The starting design is a 94-residue minibinder that sits with one strand along a DUF2283 domain-containing protein from Methanobrevibacter sp. TMH8.

Target: MKPNKSIDIESMYDYHFDVFGIRVKDDYEYKESVELEEGIILDFDKNDVPVALEILDASKIFDVPDKQYLSNRGPVRMSICITDELISLEVEVKVVIHNSRDIKTMDSSAINNIHAPAMKKDLASV

Starting binder: GRRTVVLQALDDPSAFYLVELLERRSEDTVRIRVYEYDPATGRPLTSEENARVTLAKVKLDDDGRYQFAFAPPPGYFGVTARALDPEAGRAFLQ

Backbone model:
Amino acid sequence: MKPNKSIDIESMYDYHFDVFGIRVKDDYEYKESVELEEGIILDFDKNDVPVALEILDASKIFDVPDKQYLSNRGPVRMSICITDELISLEVEVKVVIHNSRDIKTMDSSAINNIHAPAMKKDLASV
Amino acid sequence: GRRTVVLQALDDPSAFYLVELLERRSEDTVRIRVYEYDPATGRPLTSEENARVTLAKVKLDDDGRYQFAFAPPPGYFGVTARALDPEAGRAFLQ
Repeated sequence: MKPNKSIDIESMYDYHFDVFGIRVKDDYEYKESVELEEGIILDFDKNDVPVALEILDASKIFDVPDKQYLSNRGPVRMSICITDELISLEVEVKVVIHNSRDIKTMDSSAINNIHAPAMKKDLASV
Repeated sequence: GRRTVVLQALDDPSAFYLVELLERRSEDTVRIRVYEYDPATGRPLTSEENARVTLAKVKLDDDGRYQFAFAPPPGYFGVTARALDPEAGRAFLQ
């Protein structure tokens, strides 16, 4: 049995377009997006809290040999750290490649030009 | 001028979006501003301040029509949509 833990986010993968998405499960009021790096977009709600992530060319970003591994992914974890100077993000995706469990990661950061309040949050899906 | 097109979601025929082209990033990627749209009134349902700015992937389907994949706020995840008018969709990307 898996440990019982809070489910904070959900993920999706568009196989045809190679787009990976993460969002918080709760409803939110969108405010603005920040492109951290080319093709990596973090959304903020009206309370300046990160609520969604869009990753283009996700198979390259997560370094999977075939897009199907992202379609058949396991749990996702997302860690966000905001300081006065920097917005930092790390995503882990559990995958099964050739019957072996693996964890694929990506990280991204950008200067905190929107002056989002400092915070740290660790979020997970099933 | 502003360049816009009205899209209809493929998996929800009642969902329409007005999208404004902000930047052509590459052959298959555009930066857009996305408004929820009411086809009955011909007007966006979302103010410009609340419209989502994002990247969309673009692909030509087997019928020769462009499809746009993007994540609109709030909450509907991974929308794939096509222009109501195929010629407008092509002109939007020219």

That strand runs through binder Arg52 to Lys59, with the Val53 backbone hydrogen-bonded to target Tyr30 and Ser33. A neighboring strand and loop also reach the target. All structures and effects on binding here are computed, not measured. Each trial mutates the baseline, the best binder so far.

Trial 1. What do T29V and F77Y do to the interaction? Binder Thr29 grazes target Leu56, while Phe77 nestles against target Ser11, Met12, Gly21, Ile22 and Arg23.

Result: They loosen it in the prediction, and the pose changes. Val29 meets target Ile41, but Tyr77 finds no stable partner. Its hydroxyl may not fit the site.

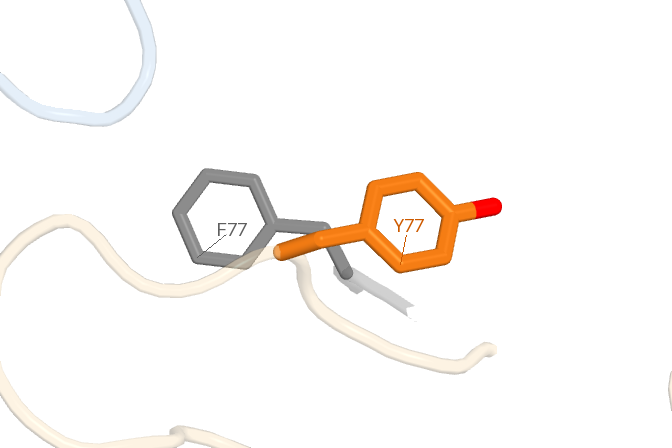
F77Y, with the old binder laid onto the new pose and no target residue near enough to draw; close-ups show old side chains gray, new ones orange and target residues blue. Each close-up shows one of several predicted models, with close polar atoms joined by dashes; only those that persist from model to model count as bonds in the text.

Trial 2. Does binding rise after A71S and P73K? Binder Ala71 brushes target Glu54, and Pro73 has no lasting contact.

Result: No, predicted binding falls sharply. Neither position gains a partner, and binder Phe77 loses target Ser11. The contacts explain little, though removing proline may slacken the loop.

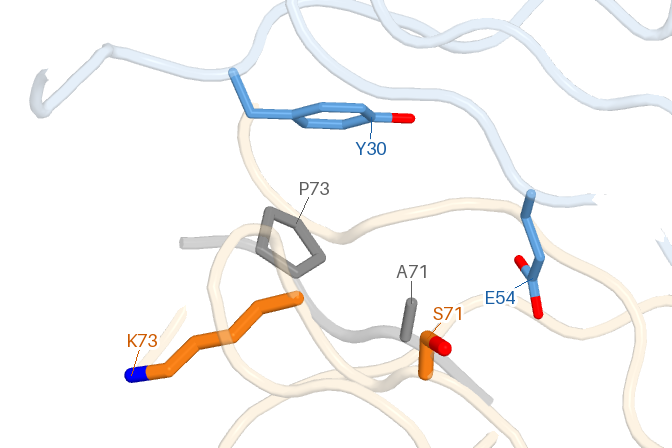
A71S and P73K, with target Tyr30 and Glu54.

Trial 3. Can R25E and K59H be made without losing binding? Binder Arg25 forms a salt bridge with target Glu35. Lys59 hydrogen-bonds to the backbone of target His16 and rests on Phe17.

Result: No, a large drop is expected. No reliable pose emerges. Placing glutamate opposite glutamate plausibly causes repulsion.

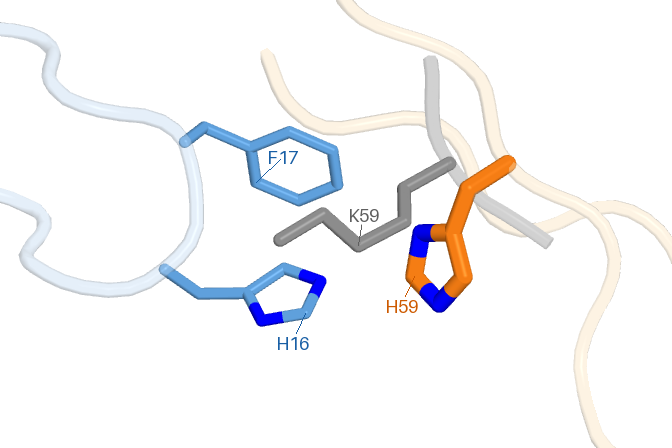
K59H, with target His16 and Phe17.

Trial 4. How do R52M and P74L affect the interaction? Binder Arg52 lies on target Tyr30 and forms salt bridges with Asp43 and Glu54. Pro74 skims target Tyr28.

Result: The modelled interaction holds about level, and the baseline stays. Met52 keeps Tyr30 without the salt bridges, and Leu74 grazes target Arg23. New contacts may compensate: the binder's Ala71 backbone bonds to target Glu54, and its Pro72 meets target Ala52.

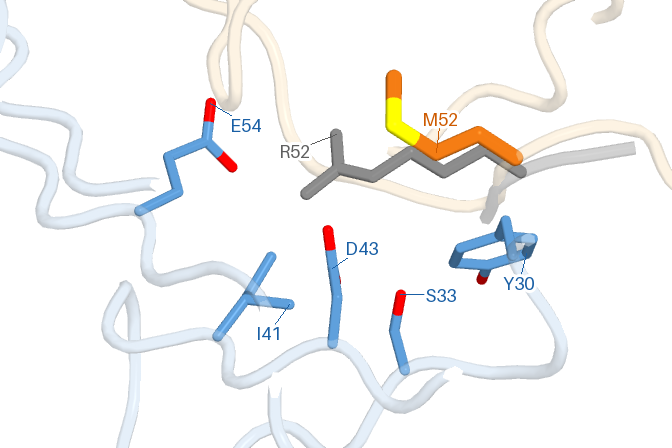
R52M, with target Tyr30, Asp43 and Glu54.

Trial 5. Is binding stronger after K59G and Q67W? Binder Lys59 and Gln67 both lean on target Phe17, and Lys59 also bonds to target His16.

Result: No, it is predicted to be much weaker. Trp67 still touches Phe17, but Gly59 holds nothing, and binder Val53 loses its bond to target Tyr30. Glycine may both remove an anchor and destabilize the strand.

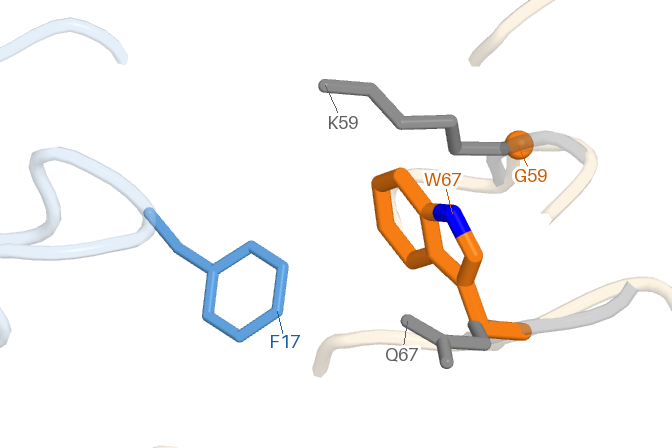
K59G and Q67W, with target Phe17 and the old binder laid onto the new pose.

Trial 6. Do R25K and K57R preserve binding? Binder Arg25 pairs with target Glu35. Lys57 lies across target Phe17, Val19 and Leu56 and forms a salt bridge with Asp57.

Result: No, predicted binding drops. Lys25 switches to target Glu38, while Arg57 keeps the other partners but loses Val19. Both charges survive, so side-chain shape probably matters too.

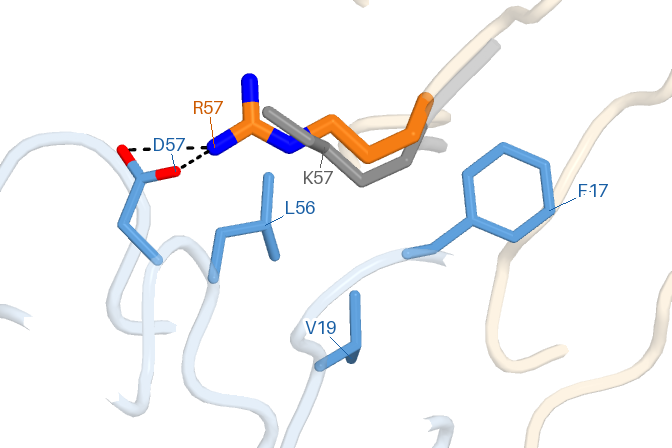
K57R, with target Phe17, Val19, Leu56 and Asp57.

Trial 7. What happens to the interaction with L55R and G78S? Binder Leu55 sits against target Ile41 and Leu56, and Gly78 just reaches target Met12.

Result: It loosens in the model. Ser78 settles on Met12. Arg55 trades Ile41 for target Glu35 and Glu38, taking over the Glu35 salt bridge as binder Arg25 shifts to Glu38. Binder Val53 loses its backbone bonds to target Tyr30 and Ser33, suggesting that the strand is pulled out of place.

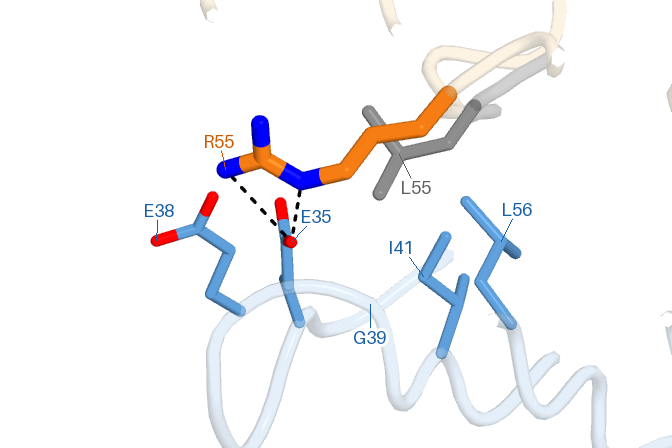
L55R, with target Glu35, Glu38, Ile41 and Leu56.

Trial 8. Do K59L and F77L raise binding? Binder Lys59 engages target His16 and Phe17, and Phe77 covers the target patch around Met12 and Gly21.

Result: No, computed binding falls. Leu59 keeps only Phe17, and Leu77 merely brushes target Glu10 and Met12. Binder Tyr76 reaches Met12, but Val53 releases target Tyr30. Leucine cannot supply lysine's hydrogen bond and probably covers less than a flat ring.

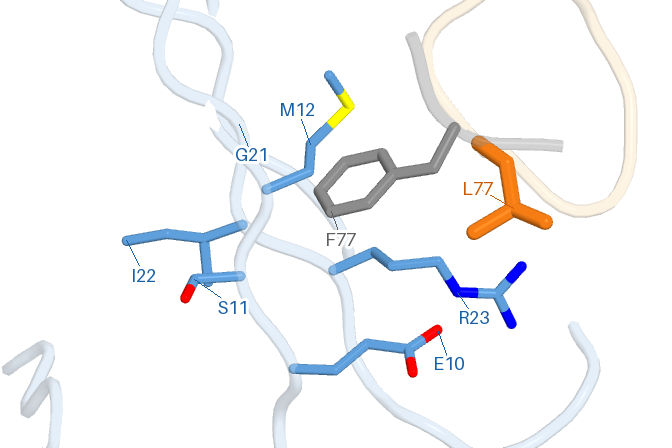
F77L, with target Glu10, Ser11, Met12 and Gly21 to Arg23.

Trial 9. Does binding hold with R25Y and A51I? Binder Arg25 pairs with target Glu35, and Ala51 lightly touches target Tyr30.

Result: No, it is expected to drop steeply. The model finds no dependable placement. Tyrosine cannot form the salt bridge, which may contribute.

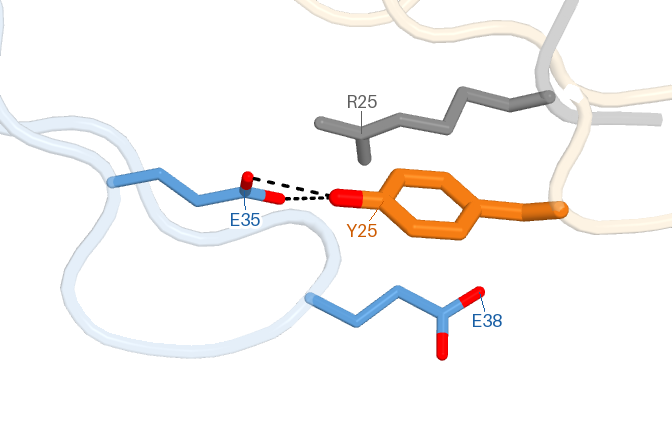
R25Y, with target Glu35 and Glu38.

Trial 10. What do T54Y and K57W do to the interaction? Binder Thr54 hydrogen-bonds to target Glu54, and Lys57 spans the target's hydrophobic patch at Phe17 to reach Asp57.

Result: They greatly loosen the predicted interaction. The pose is uncertain, but bulky rings may crowd the strand, and tryptophan lacks the charge to pair with Asp57.

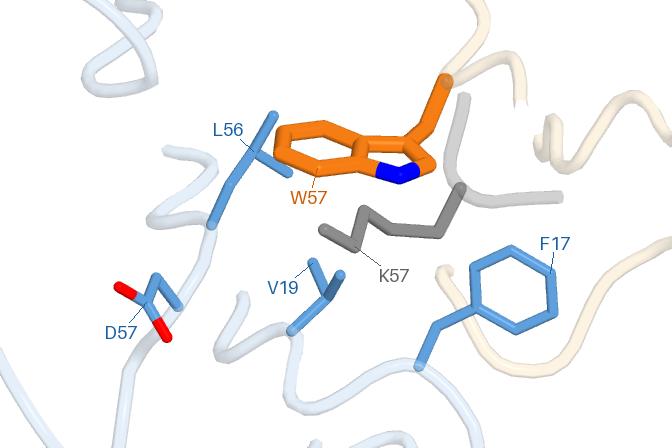
K57W, with target Phe17, Val19, Leu56 and Asp57.

Trial 11. Does binding rise after A51K and K57I? Binder Ala51 skims target Tyr30, while Lys57 combines hydrophobic packing with its salt bridge to target Asp57.

Result: No, predicted binding falls a long way. No trustworthy pose remains. Isoleucine is hydrophobic, but may miss lysine's reach and charged tip.

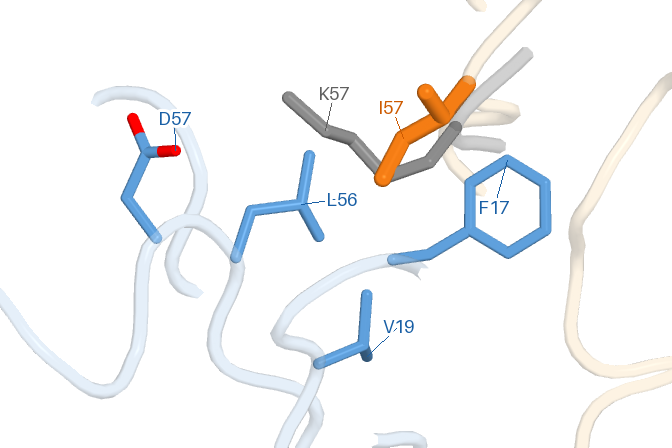
K57I, with target Phe17, Val19, Leu56 and Asp57.

Trial 12. Can the binder take L55R and K57R without losing binding? Its Leu55 and Lys57 share target Leu56, with Leu55 also on target Ile41 and Lys57 paired with target Asp57.

Result: No, a heavy loss is predicted, with no settled pose. Both mutations appeared in earlier weaker designs, and together their bulky charged ends may crowd this hydrophobic surface.

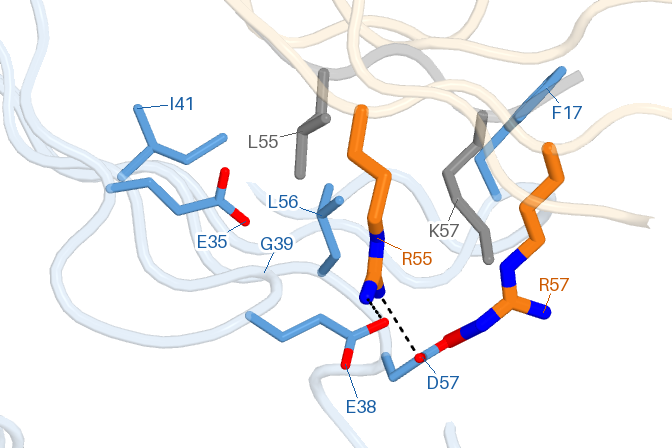
L55R and K57R, with target Phe17, Glu35, Ile41, Leu56 and Asp57.

Trial 13. How does the interaction respond to R25Y and F77L? Binder Arg25 pairs with target Glu35, and Phe77 lies over target Met12, Gly21 and their neighbors.

Result: It loosens greatly in the model, leaving the placement uncertain. Giving up a salt bridge and a broad ring contact may weaken separate anchors at once.

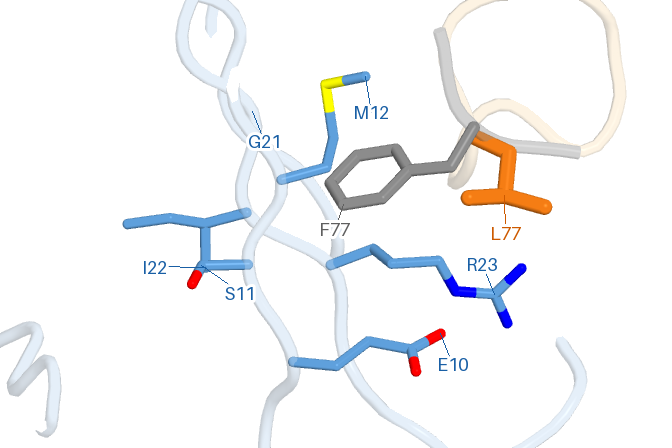
F77L, with target Ser11, Met12 and Gly21 to Arg23, the variant laid onto the earlier design's pose.

Trial 14. Do R52Y and L55H increase binding? Binder Arg52 engages target Tyr30, Asp43 and Glu54, while Leu55 rests on target Ile41 and Leu56.

Result: No, computed binding falls sharply, and no pose is convincing. Methionine was tolerated at 52 in trial 4, so the lost charge seems an incomplete explanation. Tyrosine's shape or histidine's polarity may be responsible.

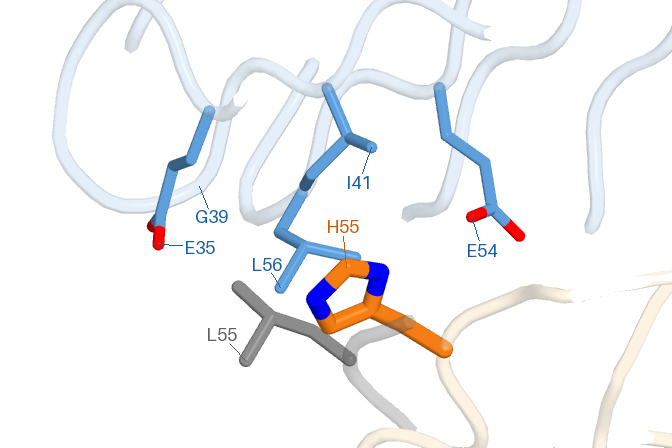
L55H, with target Glu35, Ile41, Glu54 and Leu56.

Trial 15. Is binding maintained with A69Y and A71F? Binder Ala69 touches target Phe17, and Ala71 grazes target Glu54.

Result: Yes, it is expected to improve, and this becomes the baseline. Tyr69 covers target Asp14, Phe17 and Val19, and Phe71 covers target Met12, Val19, Gly21 and Glu54. Binder Lys59 adds packing against target His16, although Val53 loses its bond to target Tyr30. The rings probably bury surface that the alanines left open.

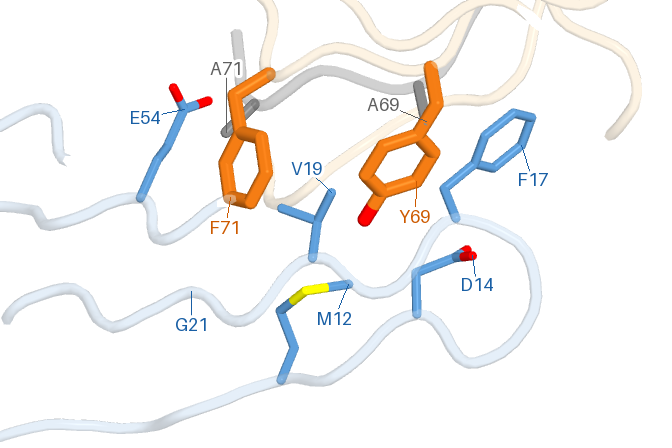
A69Y and A71F, with target Met12, Asp14, Phe17, Val19, Gly21 and Glu54.

Trial 16. What do Y69F and Y76A do to the interaction? Binder Tyr69 lies on target Asp14, Phe17 and Val19, while Tyr76 only brushes target Arg23.

Result: They tighten the predicted interaction greatly and join the baseline. Phe69 adds target Met12, Ala76 still brushes Arg23, and binder Val53 regains target Tyr30. Dropping the hydroxyl may seat the ring better, though trimming position 76 could also help.

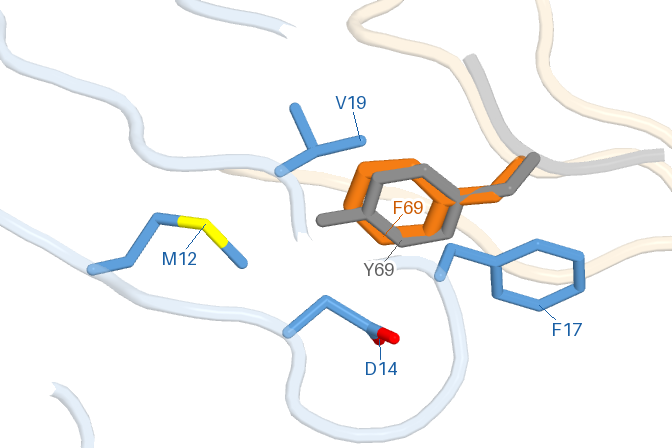
Y69F, with target Met12, Asp14, Phe17 and Val19.

Trial 17. Does binding rise after L55S and F71H? Binder Leu55 contacts target Ile41 and Leu56, and Phe71 spans target Met12, Val19, Gly21 and Glu54.

Result: No, modelled binding falls steeply. Ser55 makes only glancing contacts, and His71 keeps just Glu54, now with a hydrogen bond. The binder's Ala76 backbone bonds to target Arg23, but its Val53, Phe69 and Phe77 lose target Tyr30, Met12 and Gly21, respectively. New hydrogen bonds apparently cannot replace the hydrophobic packing.

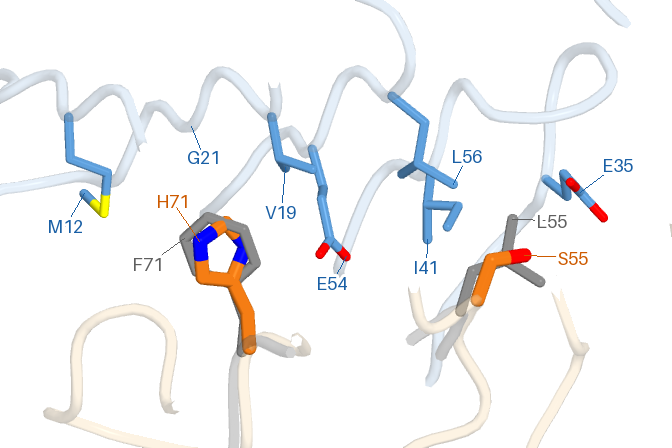
L55S and F71H, with target Met12, Val19, Gly21, Ile41, Glu54 and Leu56.

Trial 18. Can V58A and F69I be made without losing binding? Binder Val58 skims target Phe17, and Phe69 covers target Met12, Asp14, Phe17 and Val19.

Result: No, a large drop is predicted. Ala58 still skims Phe17, while Ile69 misses Met12. Binder Lys57 picks up target Val19, but Val53 loses target Tyr30. Isoleucine may lack the ring's reach, and alanine may support the strand less well.

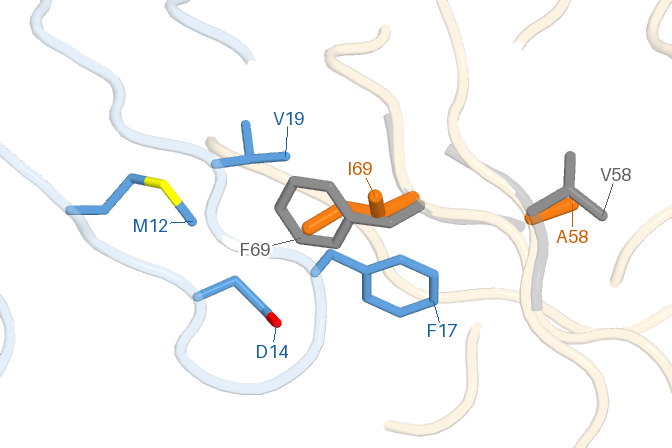
V58A and F69I, with target Met12, Asp14, Phe17 and Val19.

The best design comes from trial 16. It carries A69F, A71F and Y76A, has a confidently modelled interface, and is predicted to bind far better than the start.

Final binder: GRRTVVLQALDDPSAFYLVELLERRSEDTVRIRVYEYDPATGRPLTSEENARVTLAKVKLDDDGRYQFFFFPPPGAFGVTARALDPEAGRAFLQ

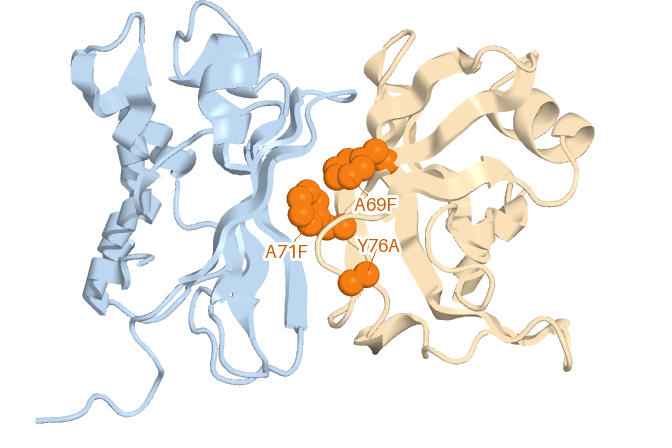
The final complex, with the target pale blue, the binder pale orange and side chains that differ from the start as orange spheres.

Because mutations came in pairs, preferences at single positions remain inferences. The predictions favor phenylalanine at binder positions 69, 71 and 77, covering the target surface around Met12, Phe17, Val19 and Gly21, with alanine sufficient at 76. Along the binder strand, they favor Val53 backbone bonds to target Tyr30 and Ser33, hydrophobic Leu55 against target Ile41 and Leu56, and slender lysines at 57 and 59 reaching target Asp57 and the His16 backbone. They also favor binder Arg25 opposite target Glu35, while the salt bridges of binder Arg52 appear more negotiable.

The predictions argue against polar replacements for binder Leu55 or the phenylalanines, aliphatic substitutes for the rings at 69 and 77, and an acid facing target Glu35. Even keeping the charge while changing the shape at binder positions 25 and 57 lowers predicted binding.